The target is a DUF7344 domain-containing protein from Halobacteria, and the binder is a 64-residue miniprotein.

Target sequence: MTQQQLYPREIDDLLNLIANHRRRSVLSYFRDSTADVTSVSTLANEISDQCPGDAERVARQLHHSALPRLADAGVVDYDARSNVVQYRGHTELEILLDGIADL

Starting binder sequence: MSEEEVRRFIRKQFRMVMKWLKEDAGEEELDEEAEAALASRAYRRVEPSMLRLVAVIEKKQQNQ

Predicted complex (target, then binder):
């Protein structure tokens, strides 16, 4: 019987990455957008009606939590000094989001 | 991996997705009818995506 290094860890990591509502909102923004570069302030304004708090609070949480987490996963490039976010893409993550996005 | 094993794994992961969807609804409890409708709709959307994702990951691992 063959034991394989299987998808459960990879899928679990992807699920954990999108478990946070703000991270899902950021990814949905880029999924629906024709551009893969935006500012943190634009992003915060666009997703603020989906998140608790006003756009200023959303922007702070993006700076301190959601964007660093996505950057650590290689999903975005994030420069806190220039306020630029570039979506790098992630094939497996996008497949998962297609199933979840209309929920 | 067999189709049955994959489906069992997907049902297990689906509980996590339902947890997020209920958290997104906030502190208010969904009534039973609304929760059942959400669960049915969510599973119909998530299962095909998870099956595709499993196939993509398995193909990558076979090519390594």
């Amino acid at each position: 019987m063959t034991q394989q290094q299987l998808y459960p860890r990879e899928i679990d990591d992807l699920l954990n990455l999108i478990a946070n509502h703000r991270r899902r909102s950021v990814l949905s923004y880029f999924r629906d957008s024709t551009a893969d570069v935006t500012s943190v302030s634009t992003l915060a304004n666009e997703i603020s009606d989906q998140c608790p708090g006003d756009a200023e609070r959303v922007a702070r949480q993006l700076h301190h939590s959601a964007l660093p987490r996505l950057a650590d996963a290689g999903v975005v490039d994030y420069d806190a000094r220039s306020n630029v976010v570039q979506y790098r893409g992630h094939t497996e993550l996008e497949i998962l989001l297609d199933g979840i996005a209309d929920l | 991996m067999s189709e049955e094993e994959v489906r069992r794994f997907i049902r297990k992961q689906f509980r996590m997705v339902m947890k997020w969807l209920k958290e997104d609804a906030g502190e208010e409890e969904l009534d039973e009818e609304a929760e059942a409708a959400l669960a049915s709709r969510a599973y119909r959307r998530v299962e095909p995506s998870m099956l595709r994702l499993v196939a993509v990951i398995e193909k990558k691992q076979q090519n390594q």

Every structure and every effect on binding described here was computed from models, and none of it has been tested at the bench.

The first round made three substitutions, E5Q/D24V/V56L. E5 and D24 sat on the binder's first helix and V56 on its second. The starting design had no dependable modelled placement on the target, so what these residues touched could not be said. Binding-wise, the E5Q/D24V/V56L variant was predicted to be impaired, and the starting design stayed as the parent. The new version had no reliable placement either. Two of the substitutions removed a negative charge and the third only reshaped a greasy side chain, but with no contacts to compare, the cause stayed open.

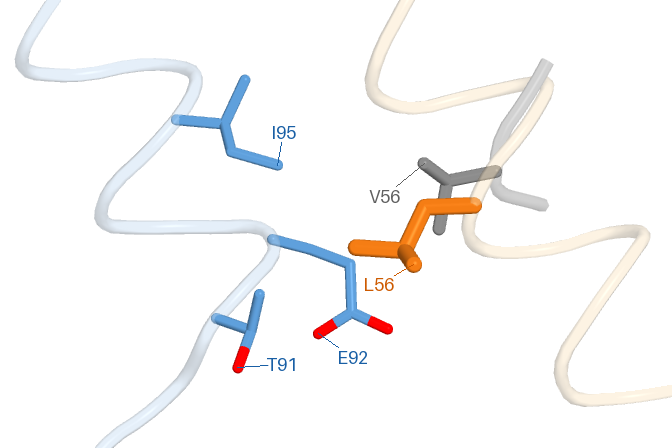
V56L on the binder, near target residues T91, E92 and I95, with the old side chain in gray, the new one in orange and the target in blue. In every panel, a dashed line is a polar contact in that particular model; some don't hold up in repeat predictions, and the text doesn't count them.

The second round tried F9L/R52K. F9 was an aromatic residue on helix 1, and R52 a positively charged one on helix 2. The parent was still the unplaced starting design, so neither had a known partner. Versus the running best, the F9L/R52K variant was probably the weaker binder, and it was dropped. Both substitutions were mild on paper: one greasy side chain for another, and one positive charge for another. The models gave no trustworthy contacts before or after, so they did not explain the drop.

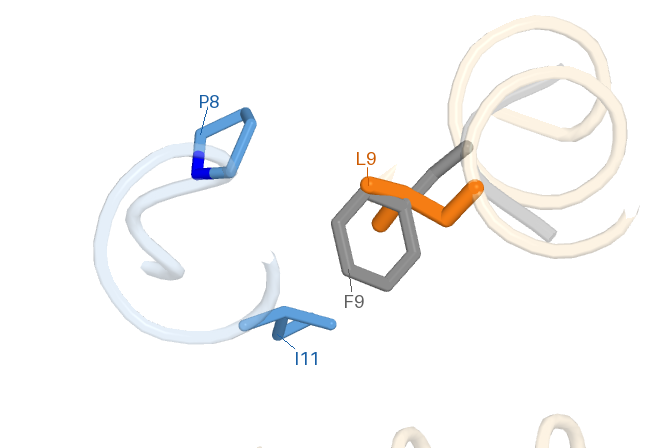
F9L near target residues P8 and I11, with the old binder laid onto the new pose.

The third round combined E5D/S49A/Q61H. Position 5 was on helix 1, while 49 and 61 were on helix 2, and the parent again offered no contacts to read. All told, the E5D/S49A/Q61H variant was predicted to bind the target much more strongly, and it became the new parent. It also came with a confident placement. H61 now lay against the target's Y7 and hydrogen-bonded to its E10. A49 made only marginal contact with the target's I95 and G99, and D5 had no lasting partner. Histidine can both stack against an aromatic ring and form polar bonds, which probably suited that corner, though the three substitutions arrived together and the gain can't be pinned on one.

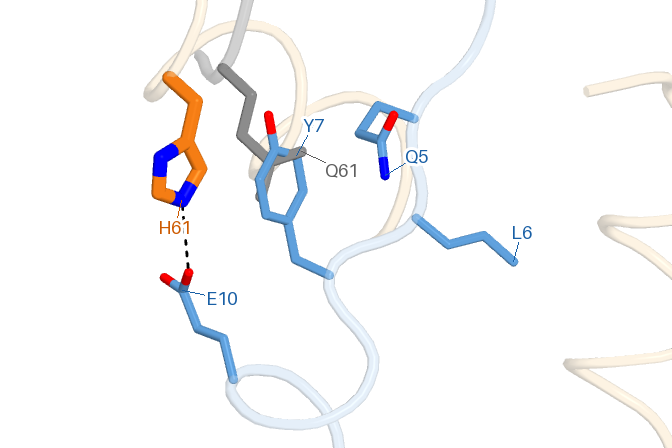
Q61H near target residues Q5, L6, Y7 and E10.

With contacts now visible, the next round tested V6F/R41S/E58R. In the parent, V6 on helix 1 rested on the target's L6. On helix 2, R41 grazed the target's L103, and E58 sat against Q4 while its side chain hydrogen-bonded to the backbone of Q5. I'd call V6F/R41S/E58R a clear loser for binding the target, as far as the predictions go, and the parent was kept. The variant lost its confident placement, so none of the three new residues had a contact to report. Reversing the charge at position 58 may have cost the bond to Q5, but the other two substitutions could have contributed.

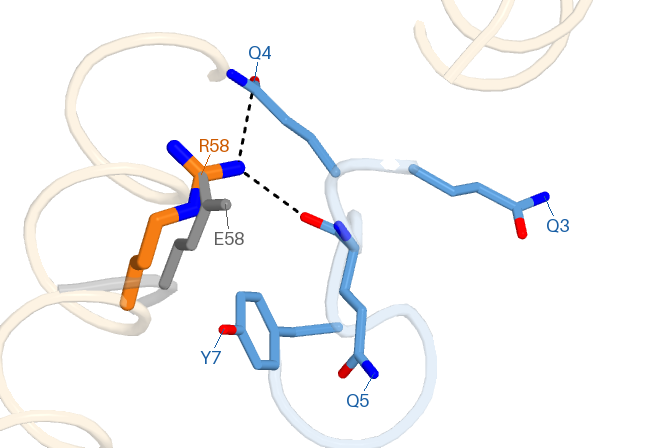
E58R near target residues Q3, Q4, Q5 and Y7.

Next came a single substitution, W20Y. W20, on helix 1, was nestled among the target's L15, I18, A19 and I100, a patch made entirely of greasy side chains. Binding-wise, the W20Y variant was predicted to be severely impaired, so W20 stayed. The modelled complex no longer settled into a dependable arrangement. With only one residue altered, the loss could be traced to this position: tyrosine is smaller than tryptophan and carries a polar hydroxyl, and it probably filled the greasy patch less well.

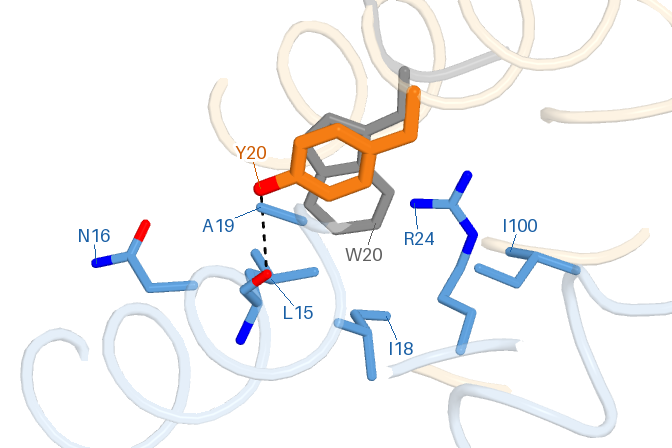
W20Y near target residues L15, N16, I18, A19, R24 and I100.

The round after that placed two tryptophans on helix 2, L53W/E58W. L53 was packed among the target's I11, L14, E92 and L96, and E58 still held its place by Q4 and the backbone of Q5. Versus the running best, the L53W/E58W variant was probably much the weaker binder, and the parent went forward unchanged. No believable placement survived. Tryptophan is far bulkier than leucine, so a likely reason is that it did not fit where L53 had been enclosed, though the loss of E58's charge was tested at the same time.

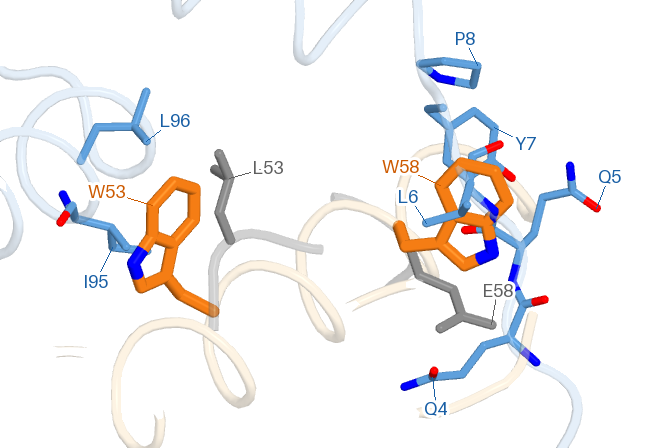
L53W and E58W laid onto the earlier design's pose, near target residues Q4, Q5, L6, Y7, P8, I95 and L96.

Then Q13L was tried alone. Q13 was on helix 1, with its polar side chain against the target's L15. All told, the Q13L variant was predicted to bind the target more strongly, and it became the parent. L13 still touched L15, now as one greasy side chain against another, which is probably the better match. The surroundings shifted too: M1 reached the target's P8, F9 met D12, and K12 formed a salt bridge with D12. In exchange, W20 let go of L15, the binder's D24 lost a salt bridge with the target's R24, and A42 moved off L103.

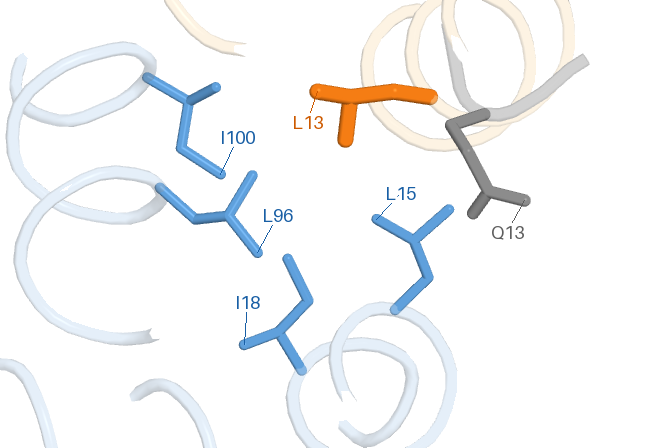
Q13L near target residues L15, I18, L96 and I100, with the old binder laid onto the new pose.

R45L was the next single substitution. R45, on helix 2, lay over the target's G99 and L103, and its side chain hydrogen-bonded to the backbone of D98, G99 and A101. I'd call R45L a loser for binding the target, on the predictions, and R45 was retained. L45 kept its contact with L103, and the binder's V17 joined it there, but the hydrogen bonds were gone. Leucine has no polar group with which to replace them, which is the likely reason for the drop.

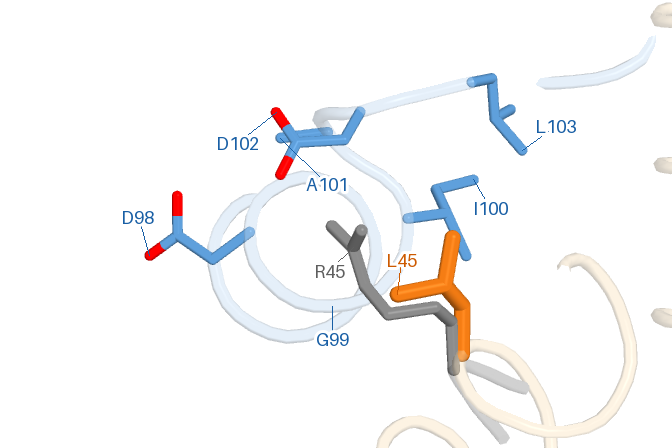
R45L near target residues D98, G99, I100, A101, D102 and L103.

Another trio followed, F9L/R41G/V54T. F9 now touched the target's P8, I11 and D12 from helix 1. On helix 2, R41 only grazed L103 and V54 only grazed I11. Binding-wise, the F9L/R41G/V54T variant was predicted to be badly impaired, and the parent stood. The model found no secure placement for it. Glycine tends to loosen helices, so R41G may have mattered more than its slight contact suggested, but the three substitutions could not be separated.

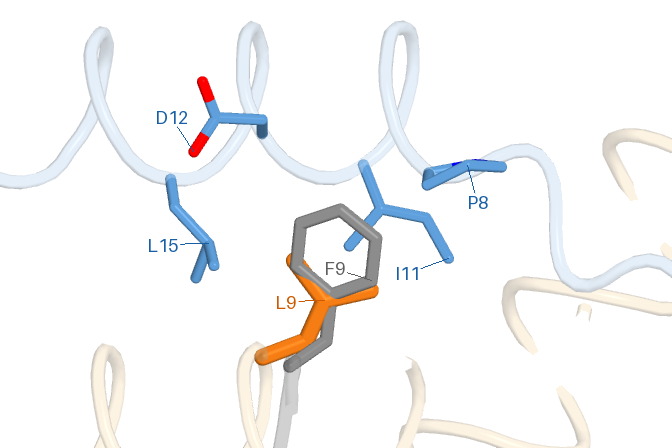
F9L near target residues P8, I11, D12 and L15.

The following round made V17L/L53R/I57K. V17, on helix 1, sat on the target's I100. L53 filled its usual place among I11, L14, E92 and L96, and I57, one helical turn further on, covered Y7, E10, I11 and E92. Versus the running best, the V17L/L53R/I57K variant was probably a far weaker binder, and it was set aside. Again there was no credible placement to examine. Putting two positive charges where greasy side chains had met the target's I11, L14 and L96 was probably costly, even with acidic E10 and E92 nearby.

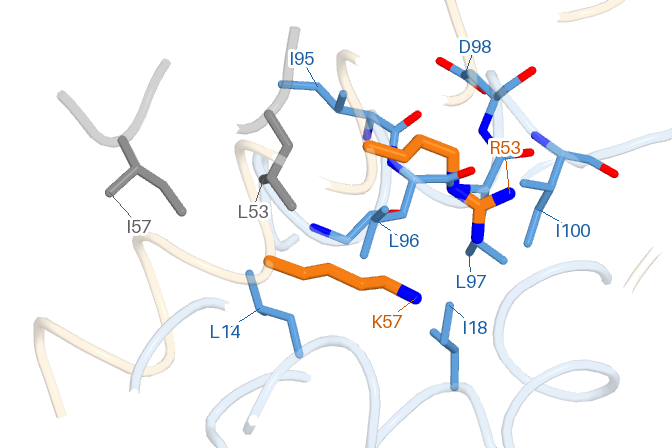
L53R and I57K laid onto the earlier design's pose, near target residues L14, I18, L93, I95, L96, L97, D98 and I100.

Next up was V17T/R52L/H61Q. V17 still rested on the target's I100, R52 made light contact with I95 and G99, and H61 sat against Y7 while bonded to E10. All told, the V17T/R52L/H61Q variant was predicted to bind the target much more weakly, so the parent was unchanged. The contacts could not be read in the variant. Threonine is more polar than valine and glutamine lacks histidine's aromatic ring, so either could have hurt, and the round did not tell them apart.

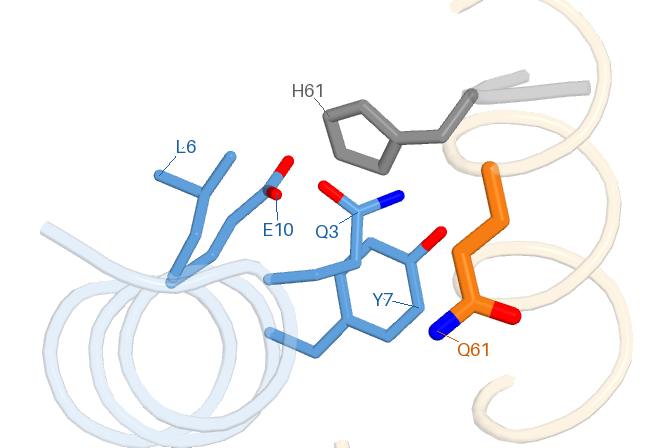
H61Q laid onto the earlier design's pose, near target residues Q3, L6, Y7 and E10.

The round after it enlarged or flattened three positions with L21F/R52Y/H61F. L21, on helix 1, lay against the target's L103. R52 and H61 had the same partners as before: I95 and G99 for the first, Y7 and E10 for the second. I'd call L21F/R52Y/H61F a heavy loser for binding the target, in prediction at least, and it went no further. The modelled placement fell apart. Phenylalanine could keep an aromatic face for Y7 but cannot hydrogen-bond to E10 through its side chain, which may be part of the explanation.

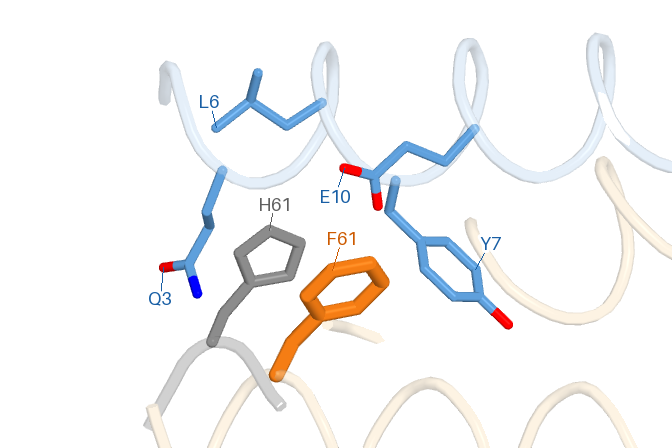
H61F near target residues Q3, L6, Y7 and E10.

Two phenylalanines then went onto helix 2 as L53F/E58F. L53 held its place among the target's I11, L14, E92 and L96, while E58 in this parent lay against Y7. Binding-wise, the L53F/E58F variant was predicted to be strongly impaired, and the parent was kept. No firm placement came out of the model. Phenylalanine is greasy like leucine but larger, so crowding at position 53 is a reasonable guess, with E58F as a second suspect.

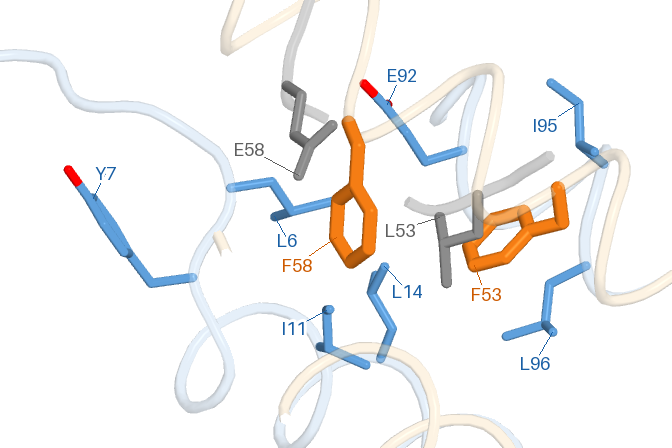
L53F and E58F near target residues L6, Y7, I11, L14, E92, I95 and L96.

F9L came back in the next round, this time as F9L/K12R. F9 touched the target's P8, I11 and D12. K12, also on helix 1, held a salt bridge with D12 and leaned on L15. Versus the running best, the F9L/K12R variant was probably the stronger binder, and it became the parent. L9 kept P8 and I11. R12 kept both of K12's partners and added hydrogen bonds to the backbone of D12 and to N16, while the binder's R8 gained its own salt bridge with D12 and D5 settled on P8. Arginine can form more hydrogen bonds than lysine, a likely source of the gain, though F9L was never tested alone.

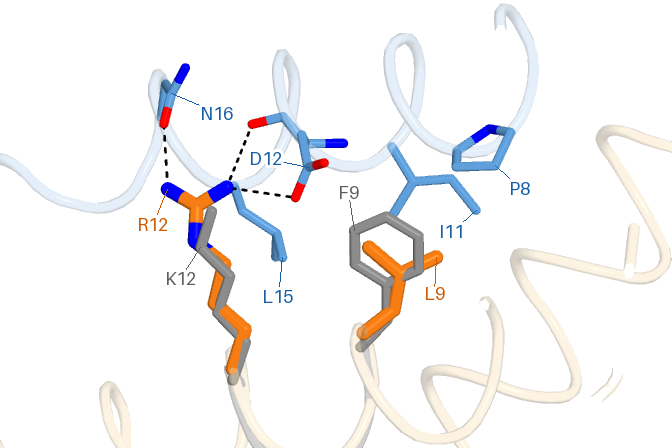
F9L and K12R near target residues P8, I11, D12, L15 and N16.

Then came D5W/V54E. D5, near the start of helix 1, now touched the target's P8, and V54 on helix 2 brushed I11. All told, the D5W/V54E variant was predicted to bind the target far more weakly, and the parent remained. Its placement could not be trusted. A negative charge beside greasy I11 was probably unwelcome, and a large ring at position 5 may have been too, but this pairing left the two entangled.

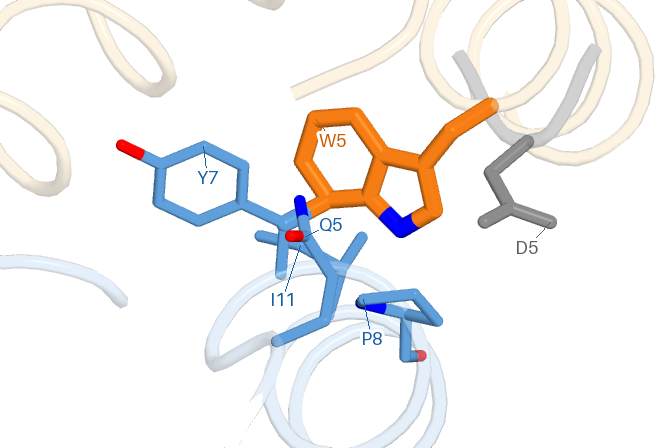
D5W near target residues Q5, Y7, P8 and I11.

The next trio was R8E/L13N/H61F. R8 held its salt bridge with the target's D12, L13 sat on L15, and H61 kept its double hold on Y7 and E10. I'd call R8E/L13N/H61F a decided loser for binding the target, judging by the predictions, and all three original residues stayed. Nothing dependable remained of the modelled interface. R8E would have set a negative charge near the negative D12, a probable source of repulsion, while the other two substitutions also took away favorable chemistry.

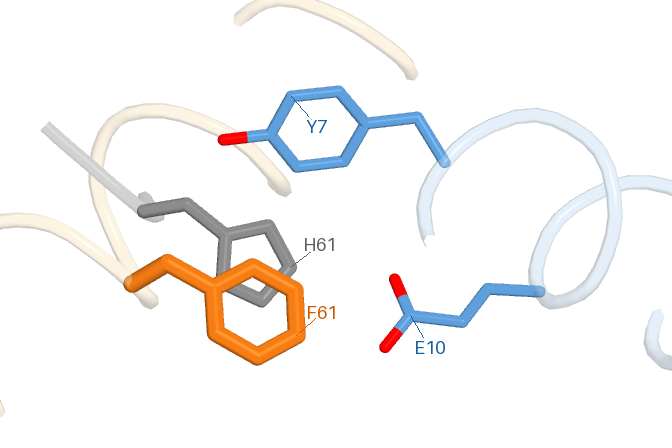
H61F near target residues Y7 and E10.

D5F then tested position 5 by itself, with D5 still against the target's P8. Binding-wise, the D5F variant was predicted to be impaired, and D5 was kept. F5 did touch P8, and R45 picked up contact with G99. However, M1 and L9 both came away from P8, and R8 lost its salt bridge with D12. The larger phenylalanine probably displaced its neighbors, taking over a surface they had already covered.

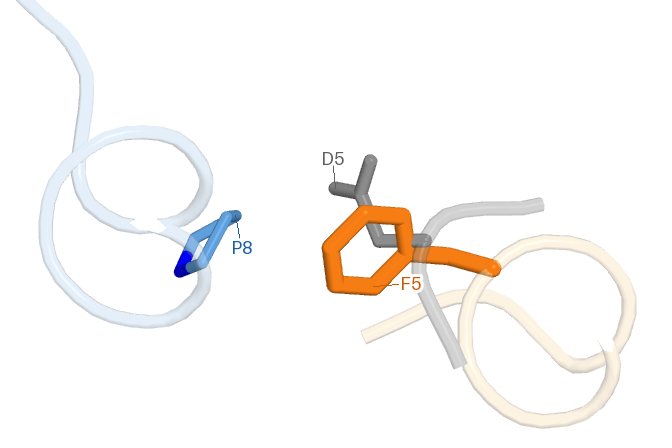
D5F near target residue P8.

The last round was L13F/A42V/Q62N. L13, on helix 1, touched the target's L15, while A42 and Q62, both on helix 2, had no lasting partner. Versus the running best, the L13F/A42V/Q62N variant was probably the stronger binder, and it was carried forward. F13 reached L96 and I100 as well as L15. V42 lightly met L103, N62 lightly met Y7, and A49 gave up its contact with G99. The longer reach of phenylalanine over a greasy patch is the likeliest reason, though the other two substitutions were not tested separately.

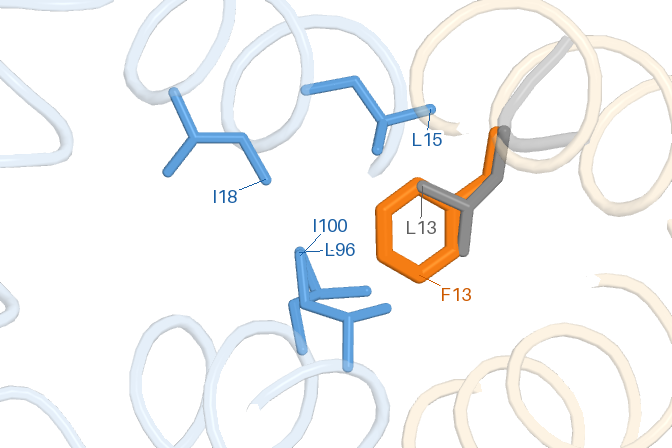
L13F near target residues L15, I18, L96 and I100.

That made this last variant the best design overall, with a confident modelled placement and a predicted binding far stronger than the starting design's. It differed from the start by E5D/F9L/K12R/Q13F/A42V/S49A/Q61H/Q62N.

Final binder sequence: MSEEDVRRLIRRFFRMVMKWLKEDAGEEELDEEAEAALASRVYRRVEPAMLRLVAVIEKKHNNQ

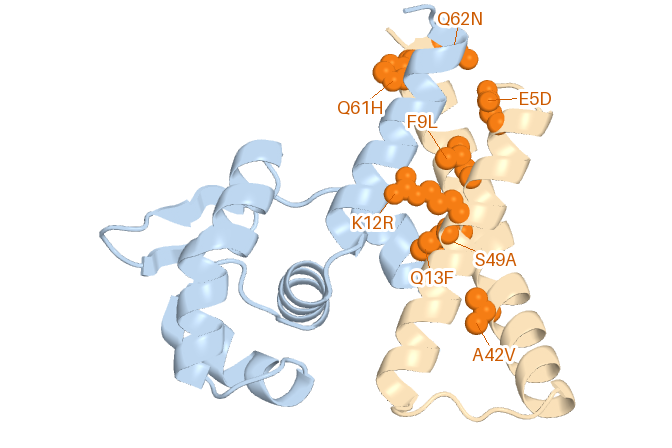
The whole final complex, with the target in pale blue, the binder in pale orange and the side chains that differ from the start as orange spheres.

What the predictions favored for this target was a two-helix binder with a greasy center and charged or polar residues placed around it. On helix 1, W20 had the clearest case: tyrosine alone was enough to undo the modelled complex. Position 13 favored greasy side chains facing L15, L96 and I100. Leucine beat glutamine on its own, phenylalanine came in with a further gain, and asparagine appeared in a losing trio. V17, against I100, was best left as valine, although leucine and threonine were tried there only in company.

On helix 2, L53 and I57 filled the groove around I11, L14, E92 and L96. Tryptophan, phenylalanine and arginine at 53 all sat in failing combinations, as did lysine at 57, so the safest choice was to keep both greasy and avoid added bulk at 53.

Around that center, positive side chains at 8 and 12 suited the target's D12, with arginine at 12 part of a winning pair. R45 earned its place in a single test, where leucine could not replace it. H61 suited Y7 and E10, and every variant that replaced it lost, always alongside other substitutions. E58 was likewise best left alone. Position 5 favored a compact aspartate over a large aromatic, since phenylalanine alone lowered the prediction. Leucine at 9 fared well only alongside R12, a reminder that a substitution's value can depend on its neighbors.